# Mutating a nanobody against a DUF5615 domain-containing protein

The target, a DUF5615 domain-containing protein: MRFLIDADLPYSLADILSRYGHEAIRVRDTLGSATDEEVFDYANRNECIVVTRDLGFAEDFMKKRGFGLLLVRLPYYFTANRIKKIFVEFLKEVNINELVNSITVLELGRYRIKKLLTP

The starting nanobody, numbered sequentially along its chain: QVQLVESGGGLVQAGGSLRLSCAASGYTDDIFAMGWYRQAPGKERELVAGIYIGRGTTYYADSVKGRFTISRDNAKNTVYLQMNSLKPEDTAVYYCAARTFGYKPKEYWGQGTQVTVSS

Co-folded model of the target and the binder:
């Protein structure tokens, strides 16, 4: 699976995804200071699951029915290491193919998947 | 604009197979995803399967996983739905749909093809 990781998430998430056999792209490294529209378009053209903390972007993504999105809804004061540990536990439990055509919300101790209405 | 033409519907006995085709024509360069919806009498239209045009990632409704396979001939902008192990509850009008890239995506629909599965 290919992932596009928003700039407001720890860089080490890319390394974790690579250890699980996935391709990980950082927005900062590829797109720089991209707008929401540029991130949305890039992710869909390249079939990337967007990983973000931005609720507003995730809501727009759902309405426009993009390729797939993982919303990280963890307290803003969590350290990068704590976010990383939760992300590793998530990757051990999730069926990664369920991230396609969906919005998945990762919270402390659980995740939820909502399917998008695509053609 | 994009035009979609379905073919391959018909009458088949339970346990049988059918293959649907959807040919896209017109301004197809901006197509993001193509796929199939179905609508049975008295029910709402539901997603069956889809394919993303870039890397060819596929997705399926739970009710058809393992029985239906979506594929694409990129050279002809044609999408196929191979339907195996058909059940009477698969009886519906099957619609091809396409959606474009962009922050304001456009949706296109075919006229539908009837699939009837007799017991």
């Amino acid at each position: 699976m290919r992932f596009l990781i928003d700039a407001d998430l720890p860089y080490s998430l890319a390394d974790i995804l690579s250890r699980y056999g996935h391709e990980a792209i950082r927005v900062r490294d590829t797109l720089g200071s991209a707008t929401d529209e540029e991130v949305f378009d890039y992710a869909n053209r390249n079939e990337c699951i967007v990983v973000t903390r931005d609720l507003g972007f995730a809501e727009d993504f759902m309405k426009k029915r993009g390729f797939g999105l993982l919303l990280v809804r963890l307290p803003y004061y969590f350290t990068a290491n704590r976010i990383k540990k939760i992300f590793v536990e998530f990757l051990k439990e999730v069926n990664i193919n369920e991230l396609v055509n969906s919005i998945t919300v990762l919270e402390l101790g659980r995740y939820r998947i909502k399917k998008l209405l695509t053609p | 604009q994009v035009q979609l033409v379905e073919s391959g519907g018909g009458l088949v006995q339970a346990g049988g197979s059918l293959r649907l085709s959807c040919a896209a024509s017109g301004y197809t360069d901006d197509i993001f995803a193509m796929g199939w919806y179905r609508q049975a009498p008295g029910k709402e239209r539901e997603l069956v399967a889809g394919i993303y045009i870039g890397r060819g990632t596929t997705y399926y409704a739970d009710s058809v996983k393992g029985r239906f396979t979506i594929s694409r001939d990129n050279a002809k902008n044609t999408v196929y739905l191979q339907m195996n192990s058909l059940k009477p509850e698969d009886t519906a009008v099957y619609y091809c749909a396409a959606r474009t890239f962009g922050y304001k995506p456009k949706e296109y629909w075919g006229q539908g093809t009837q699939v009837t599965v007799s017991s």

All structures and binding outcomes here were predicted by a computer model, and none was measured.

## The three CDR loops

Trial 1 introduced Tyr52Arg/Gly54Ala into CDR2, and the variant ranked far lower than the starting design. Binder Tyr52 had rested against target Glu47, Phe67 and Val100, while the backbone of Gly54 hydrogen-bonded to Glu47. The variant could not be placed reliably on the target. A charged arginine may have suited the nonpolar Phe67 and Val100 poorly, but the effects of the two mutations were not separated.

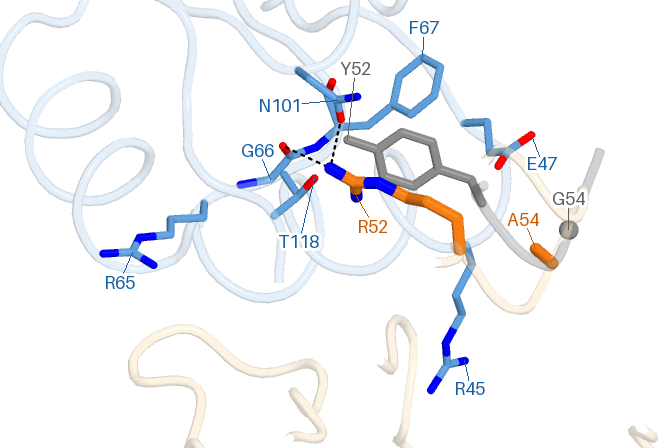
Tyr52Arg/Gly54Ala near target Glu47 and Phe67, with old side chains in gray, new ones in orange and target residues in blue. Here and below, any dashes link polar atoms that lie close in one sampled model; only those that persist from model to model count as bonds in the text.

The starting sequence remained the working design, the best so far and the basis for the next mutation. In trial 2, Arg55Ser in CDR2 made predicted affinity fall steeply. The arginine had lain against target Arg2 and Glu47, with a backbone hydrogen bond to the latter. Serine removed a positive charge close to Arg2, yet no dependable binding arrangement emerged. The long side chain's packing may have outweighed the repulsion.

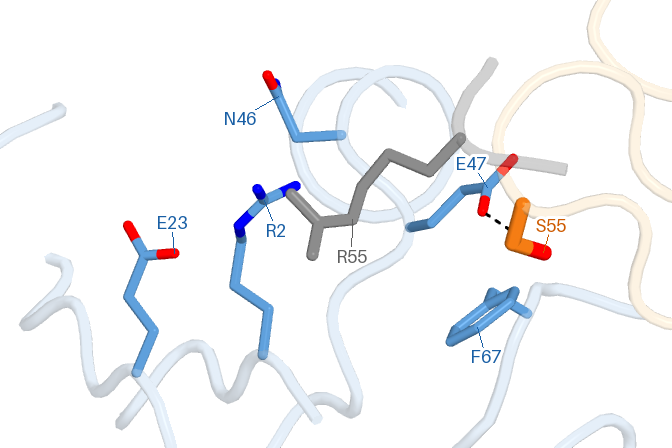
Arg55Ser with target Arg2, Asn46 and Glu47.

Trial 3 placed Glu107Thr in CDR3 and gave a much poorer predicted binder. The glutamate had formed a salt bridge with target Arg65, which a short, neutral threonine cannot do. The variant's position on the target was uncertain, but loss of this charge pair was a plausible cause, especially as binder Arg99 also lay close to Arg65.

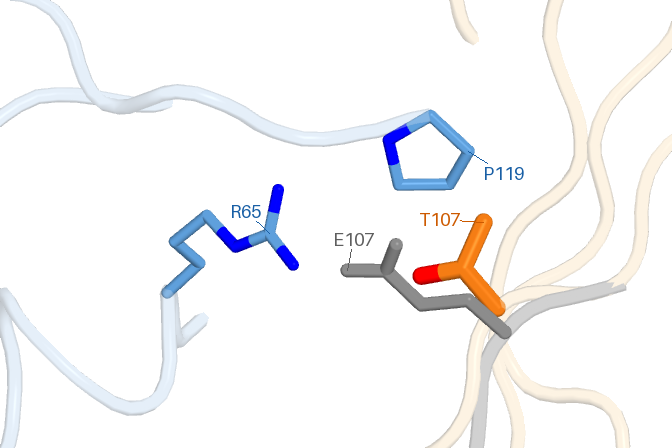
Glu107Thr, overlaid on the earlier design's pose, with target Arg65 and Pro119.

With Tyr52Val/Tyr103Ser in trial 4, computed binding went down sharply. In CDR3, Tyr103 had spanned target Glu37, Phe40 and Lys64 and hydrogen-bonded to Asp60. The mutations removed both this ring and the CDR2 ring beside target Phe67, and no trustworthy complex was predicted. The smaller side chains probably could not cover the same surfaces, though the share of each was unknown.

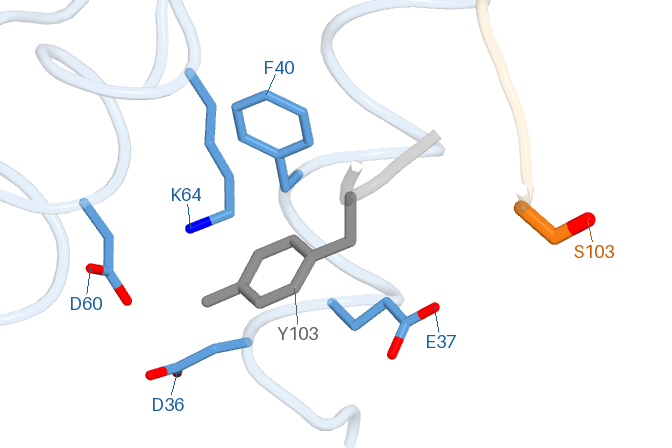
Tyr103Ser, overlaid on the earlier design's pose, with target Glu37, Phe40, Asp60 and Lys64.

The variant in trial 5, Ala33Phe/Arg55Gly, was inferior by the score. Ala33 in CDR1 had touched target Pro119, where phenylalanine might have been too bulky. Glycine left no side chain at position 55 to meet target Arg2 and Glu47. With the modelled placement unreliable, either mutation could have been responsible.

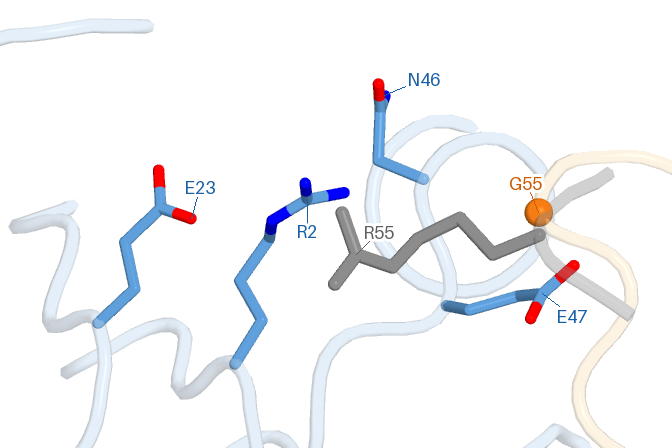
Arg55Gly beside target Arg2, Asn46 and Glu47.

Phe32Thr, a CDR1 mutation, ranked far lower in trial 6. The phenylalanine had lain across target Asn44, Gly66 and Phe67. Threonine is smaller and more polar, and presumably could not fill that space, although its own contacts could not be established. The starting sequence was still the working design.

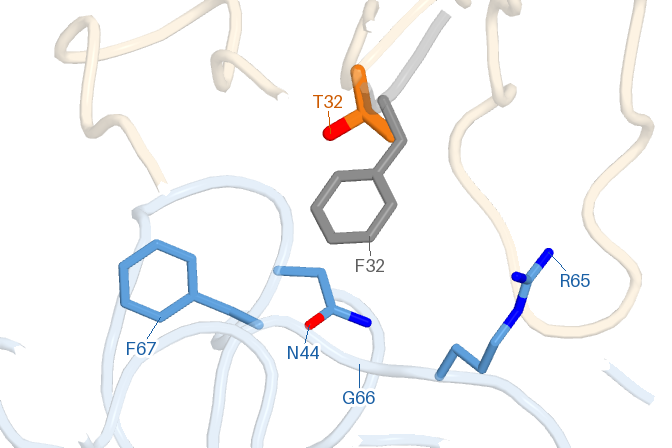
Phe32Thr with target Asn44, Gly66 and Phe67.

## CDR2 around target Glu47

Trial 7 made the mutation Tyr52Phe, and predicted affinity rose greatly. The ring met the same target residues as before, Glu47, Phe67 and Val100, but lacked its hydroxyl. Elsewhere, binder framework residue Leu47 gained a backbone-to-backbone hydrogen bond with target Leu117, and binder Tyr37 bonded to target Arg65, while binder Tyr103 lost its bond to Asp60.

Burying a hydroxyl without a good partner is costly, so a plain ring may have suited this partly nonpolar patch better. The changes at distant positions suggested that a shift in the nanobody's seating could also have contributed. This variant became the working design.

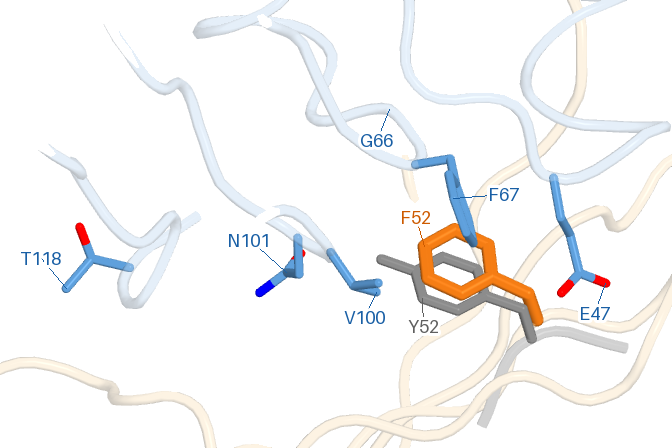
Tyr52Phe with target Glu47, Phe67 and Val100.

Gly54Arg/Arg55Phe gave a better predicted binder in trial 8. The new Arg54 lay against target Arg45 and hydrogen-bonded to its backbone, despite their like charges. Phe55 contacted target Asn46 and Glu47, and the former repulsion with target Arg2 was gone. Both positions kept their backbone hydrogen bonds to Glu47. Unlike serine or glycine, phenylalanine removed the charge at position 55 while preserving bulk, which may have helped. Neither mutation was tested alone, however, and the pair was carried forward together.

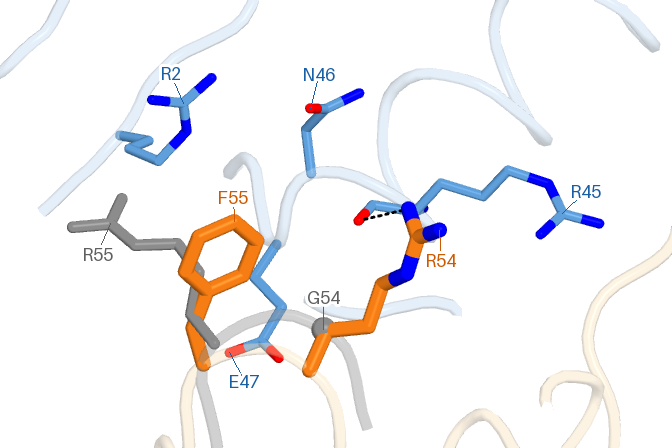
Gly54Arg/Arg55Phe with target Arg2, Arg45, Asn46 and Glu47.

## Aromatic side chains across the interface

In trial 9, Phe101Thr in CDR3 left computed binding about the same. The ring had rested on target Asn44 and Arg45. Threonine kept both contacts and added hydrogen bonds to target Asp41 and Asn44, while binder Phe32 lost contact with target Phe67. Gains and losses may have cancelled, and a ring seemed dispensable at position 101. The mutation was not retained.

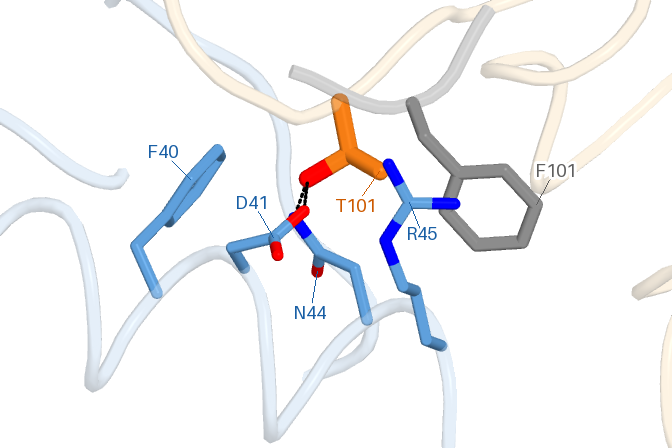
Phe101Thr beside target Asp41, Asn44 and Arg45.

Trial 10 tested Tyr59Val in CDR2, which proved far inferior by the score. Tyrosine had reached target Val100 and Asn101, whereas valine reached only Val100. The binder's framework also lost the Leu47 backbone bond to target Leu117, the Asp62 salt bridge to target Lys115 and the Tyr37 contact with target Pro119. The large side chain at position 59 may therefore have helped seat the framework against the end of the target chain.

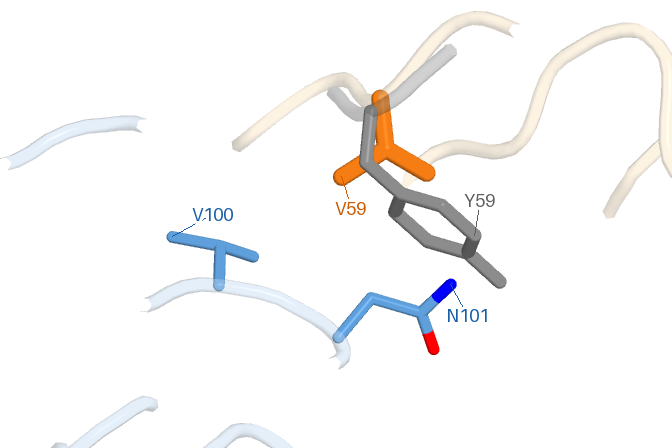
Tyr59Val with target Val100 and Asn101.

When trial 11 combined the two as Tyr59Val/Phe101Thr, predicted affinity fell far below that of the working design. Val59 again touched only target Val100, and the backbone bond to target Leu117 was again missing. Thr101 now merely grazed target Asp41, Asn44 and Arg45. Taken with the single mutations, this pointed to Tyr59Val as the main cause.

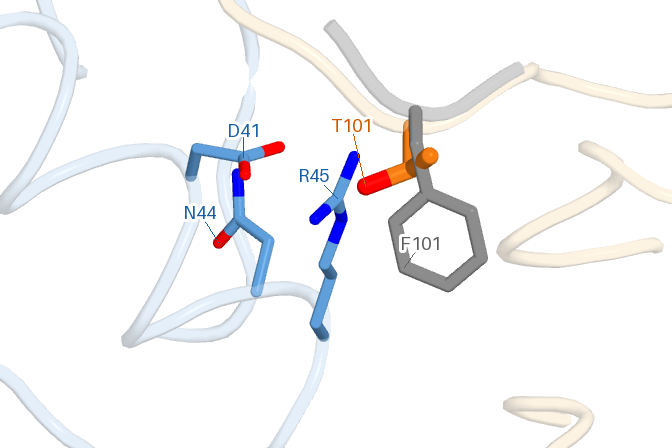
The Phe101Thr mutation of trial 11, with target Asp41, Asn44 and Arg45.

Tyr103Phe in trial 12 sent computed binding steeply down. Without the hydroxyl, this CDR3 residue lost its hydrogen bond to target Asp60 and its packing against Phe40 and Lys64. It still touched Glu37 and made a backbone hydrogen bond to Lys64. The hydroxyl probably helped hold the ring in place. Thus the substitution favored at position 52 was costly here, where the tyrosine had a carboxylate as a hydrogen-bond partner.

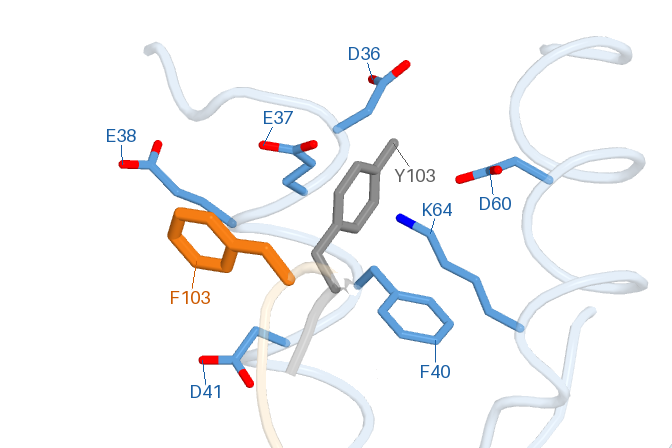
Tyr103Phe among target Glu37, Phe40, Asp60 and Lys64.

Trial 13, Phe32Leu in CDR1, produced a much poorer predicted binder. Leucine kept the contact with target Asn44 but fell short of Gly66 and Phe67. Since both polar threonine and nonpolar leucine ranked far lower, the site appeared to depend on the reach and flat shape of the ring.

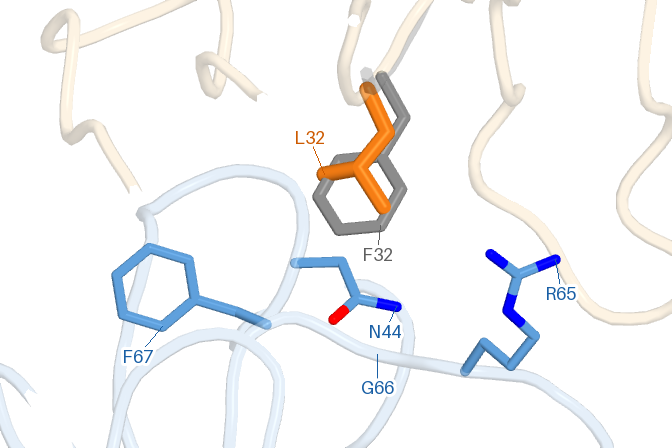
Phe32Leu beside target Asn44, Gly66 and Phe67.

In trial 14, Tyr59Val/Tyr103Phe ranked far lower, as each mutation had alone. Phe103 touched target Glu37 and Lys64 but lacked the interactions with Phe40 and Asp60. Val59 reached both target Val100 and Asn101 this time, yet the framework still lost its bonds to target Leu117 and Lys115. Keeping the nearest neighbors was apparently not enough to preserve the wider interface. The working design remained that of trial 8.

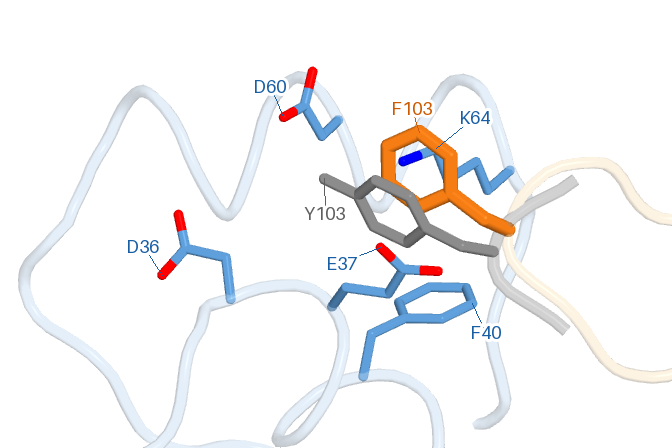
The Tyr103Phe mutation of trial 14, with target Glu37, Phe40, Asp60 and Lys64.

Trial 15 introduced Phe101Leu in CDR3, and computed binding went up. Leucine lay against target Asn44 and Arg45 just as phenylalanine had. Binder Thr57 lost a hydrogen bond to target Glu47, and binder Arg54 gained one to target Asn46, but that bond had also appeared in lower-ranked variants. The contacts therefore did not explain the gain, although a smaller, flexible side chain may have fitted the helix surface more easily. Phe101Leu joined the working design.

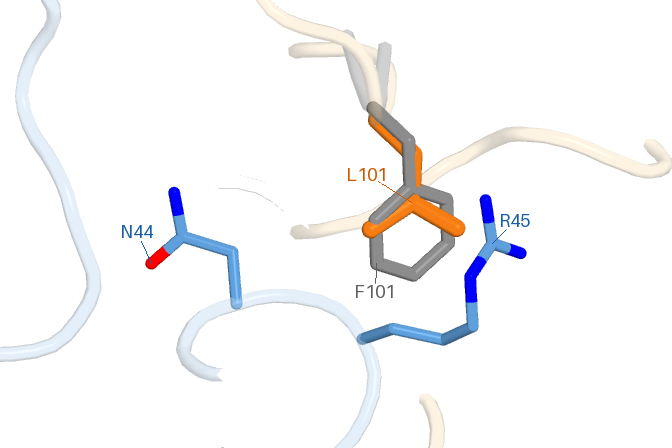
Phe101Leu with target Asn44 and Arg45.

## CDR2 between target Phe67 and Arg2

With Phe52Lys in trial 16, predicted affinity fell sharply. A flexible, charged chain replaced the ring that had covered target Glu47, Phe67 and Val100, and no reliable placement was found. Lysine could in principle have paired with Glu47. This result, like the earlier variant containing Arg52, suggested that covering the nonpolar neighbors mattered more.

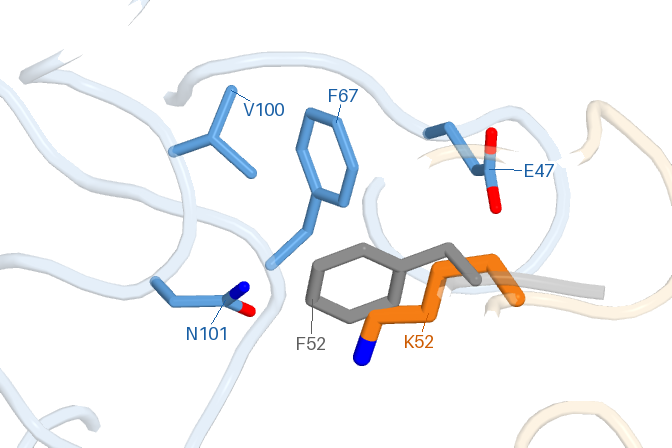
Phe52Lys near target Glu47, Phe67 and Val100.

Trial 17 tested Phe55Tyr/Gly56Arg, which ranked lower and was not kept. In the working design, Phe55 now lay against target Arg2 and Glu47. Tyrosine preserved those contacts and the backbone bond to Glu47, and also reached Asn46. Arg56, like the glycine before it, only brushed Glu47. These contacts offered no clear reason for the decline. The loop may have needed glycine's backbone freedom, but neither mutation was isolated.

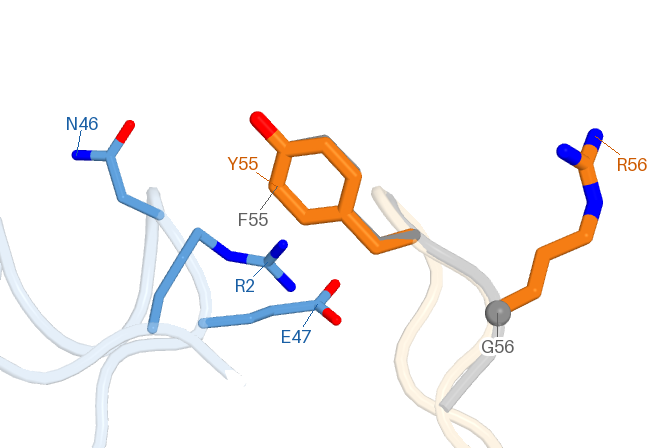
Phe55Tyr/Gly56Arg with target Arg2, Asn46 and Glu47.

## The interface as a whole

The best design came from trial 15 and carried Tyr52Phe/Gly54Arg/Arg55Phe/Phe101Leu. It ranked far higher than the starting nanobody, and its interface was predicted with confidence.

Its sequence: QVQLVESGGGLVQAGGSLRLSCAASGYTDDIFAMGWYRQAPGKERELVAGIFIRFGTTYYADSVKGRFTISRDNAKNTVYLQMNSLKPEDTAVYYCAARTLGYKPKEYWGQGTQVTVSS

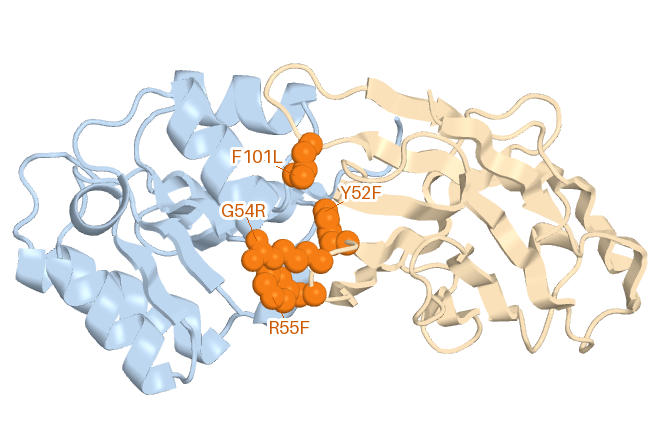
The final complex, with the target in pale blue, the binder in pale orange and the side chains that differ from the start as orange spheres.

The predictions favored aromatic side chains at the binder positions that carried the interface. Phe32 and Phe52 both met target Phe67, Tyr59 covered target Val100 and Asn101, and Tyr103 lay on target Phe40 while bonding to Asp60. A plain ring was preferred at position 52 and a hydroxyl-bearing one at 103. Position 101 was more tolerant, with leucine ranking best and threonine about equal to phenylalanine. Arg54 and Phe55 were favored as a pair, and glutamate was preferred at 107, opposite target Arg65. The best model also had framework bonds from Leu47, Asp62 and Lys65 to target Leu117, Lys115 and Glu98, respectively, although these positions were never mutated.

The predictions argued against a positive charge at position 52, smaller side chains at 32 or 59, a very small residue at 55, and loss of the Tyr103 hydroxyl or the Glu107 charge. Phenylalanine at 33, alanine at 54, tyrosine at 55 and arginine at 56 appeared only in lower-ranked double mutants, so their individual effects remained unknown.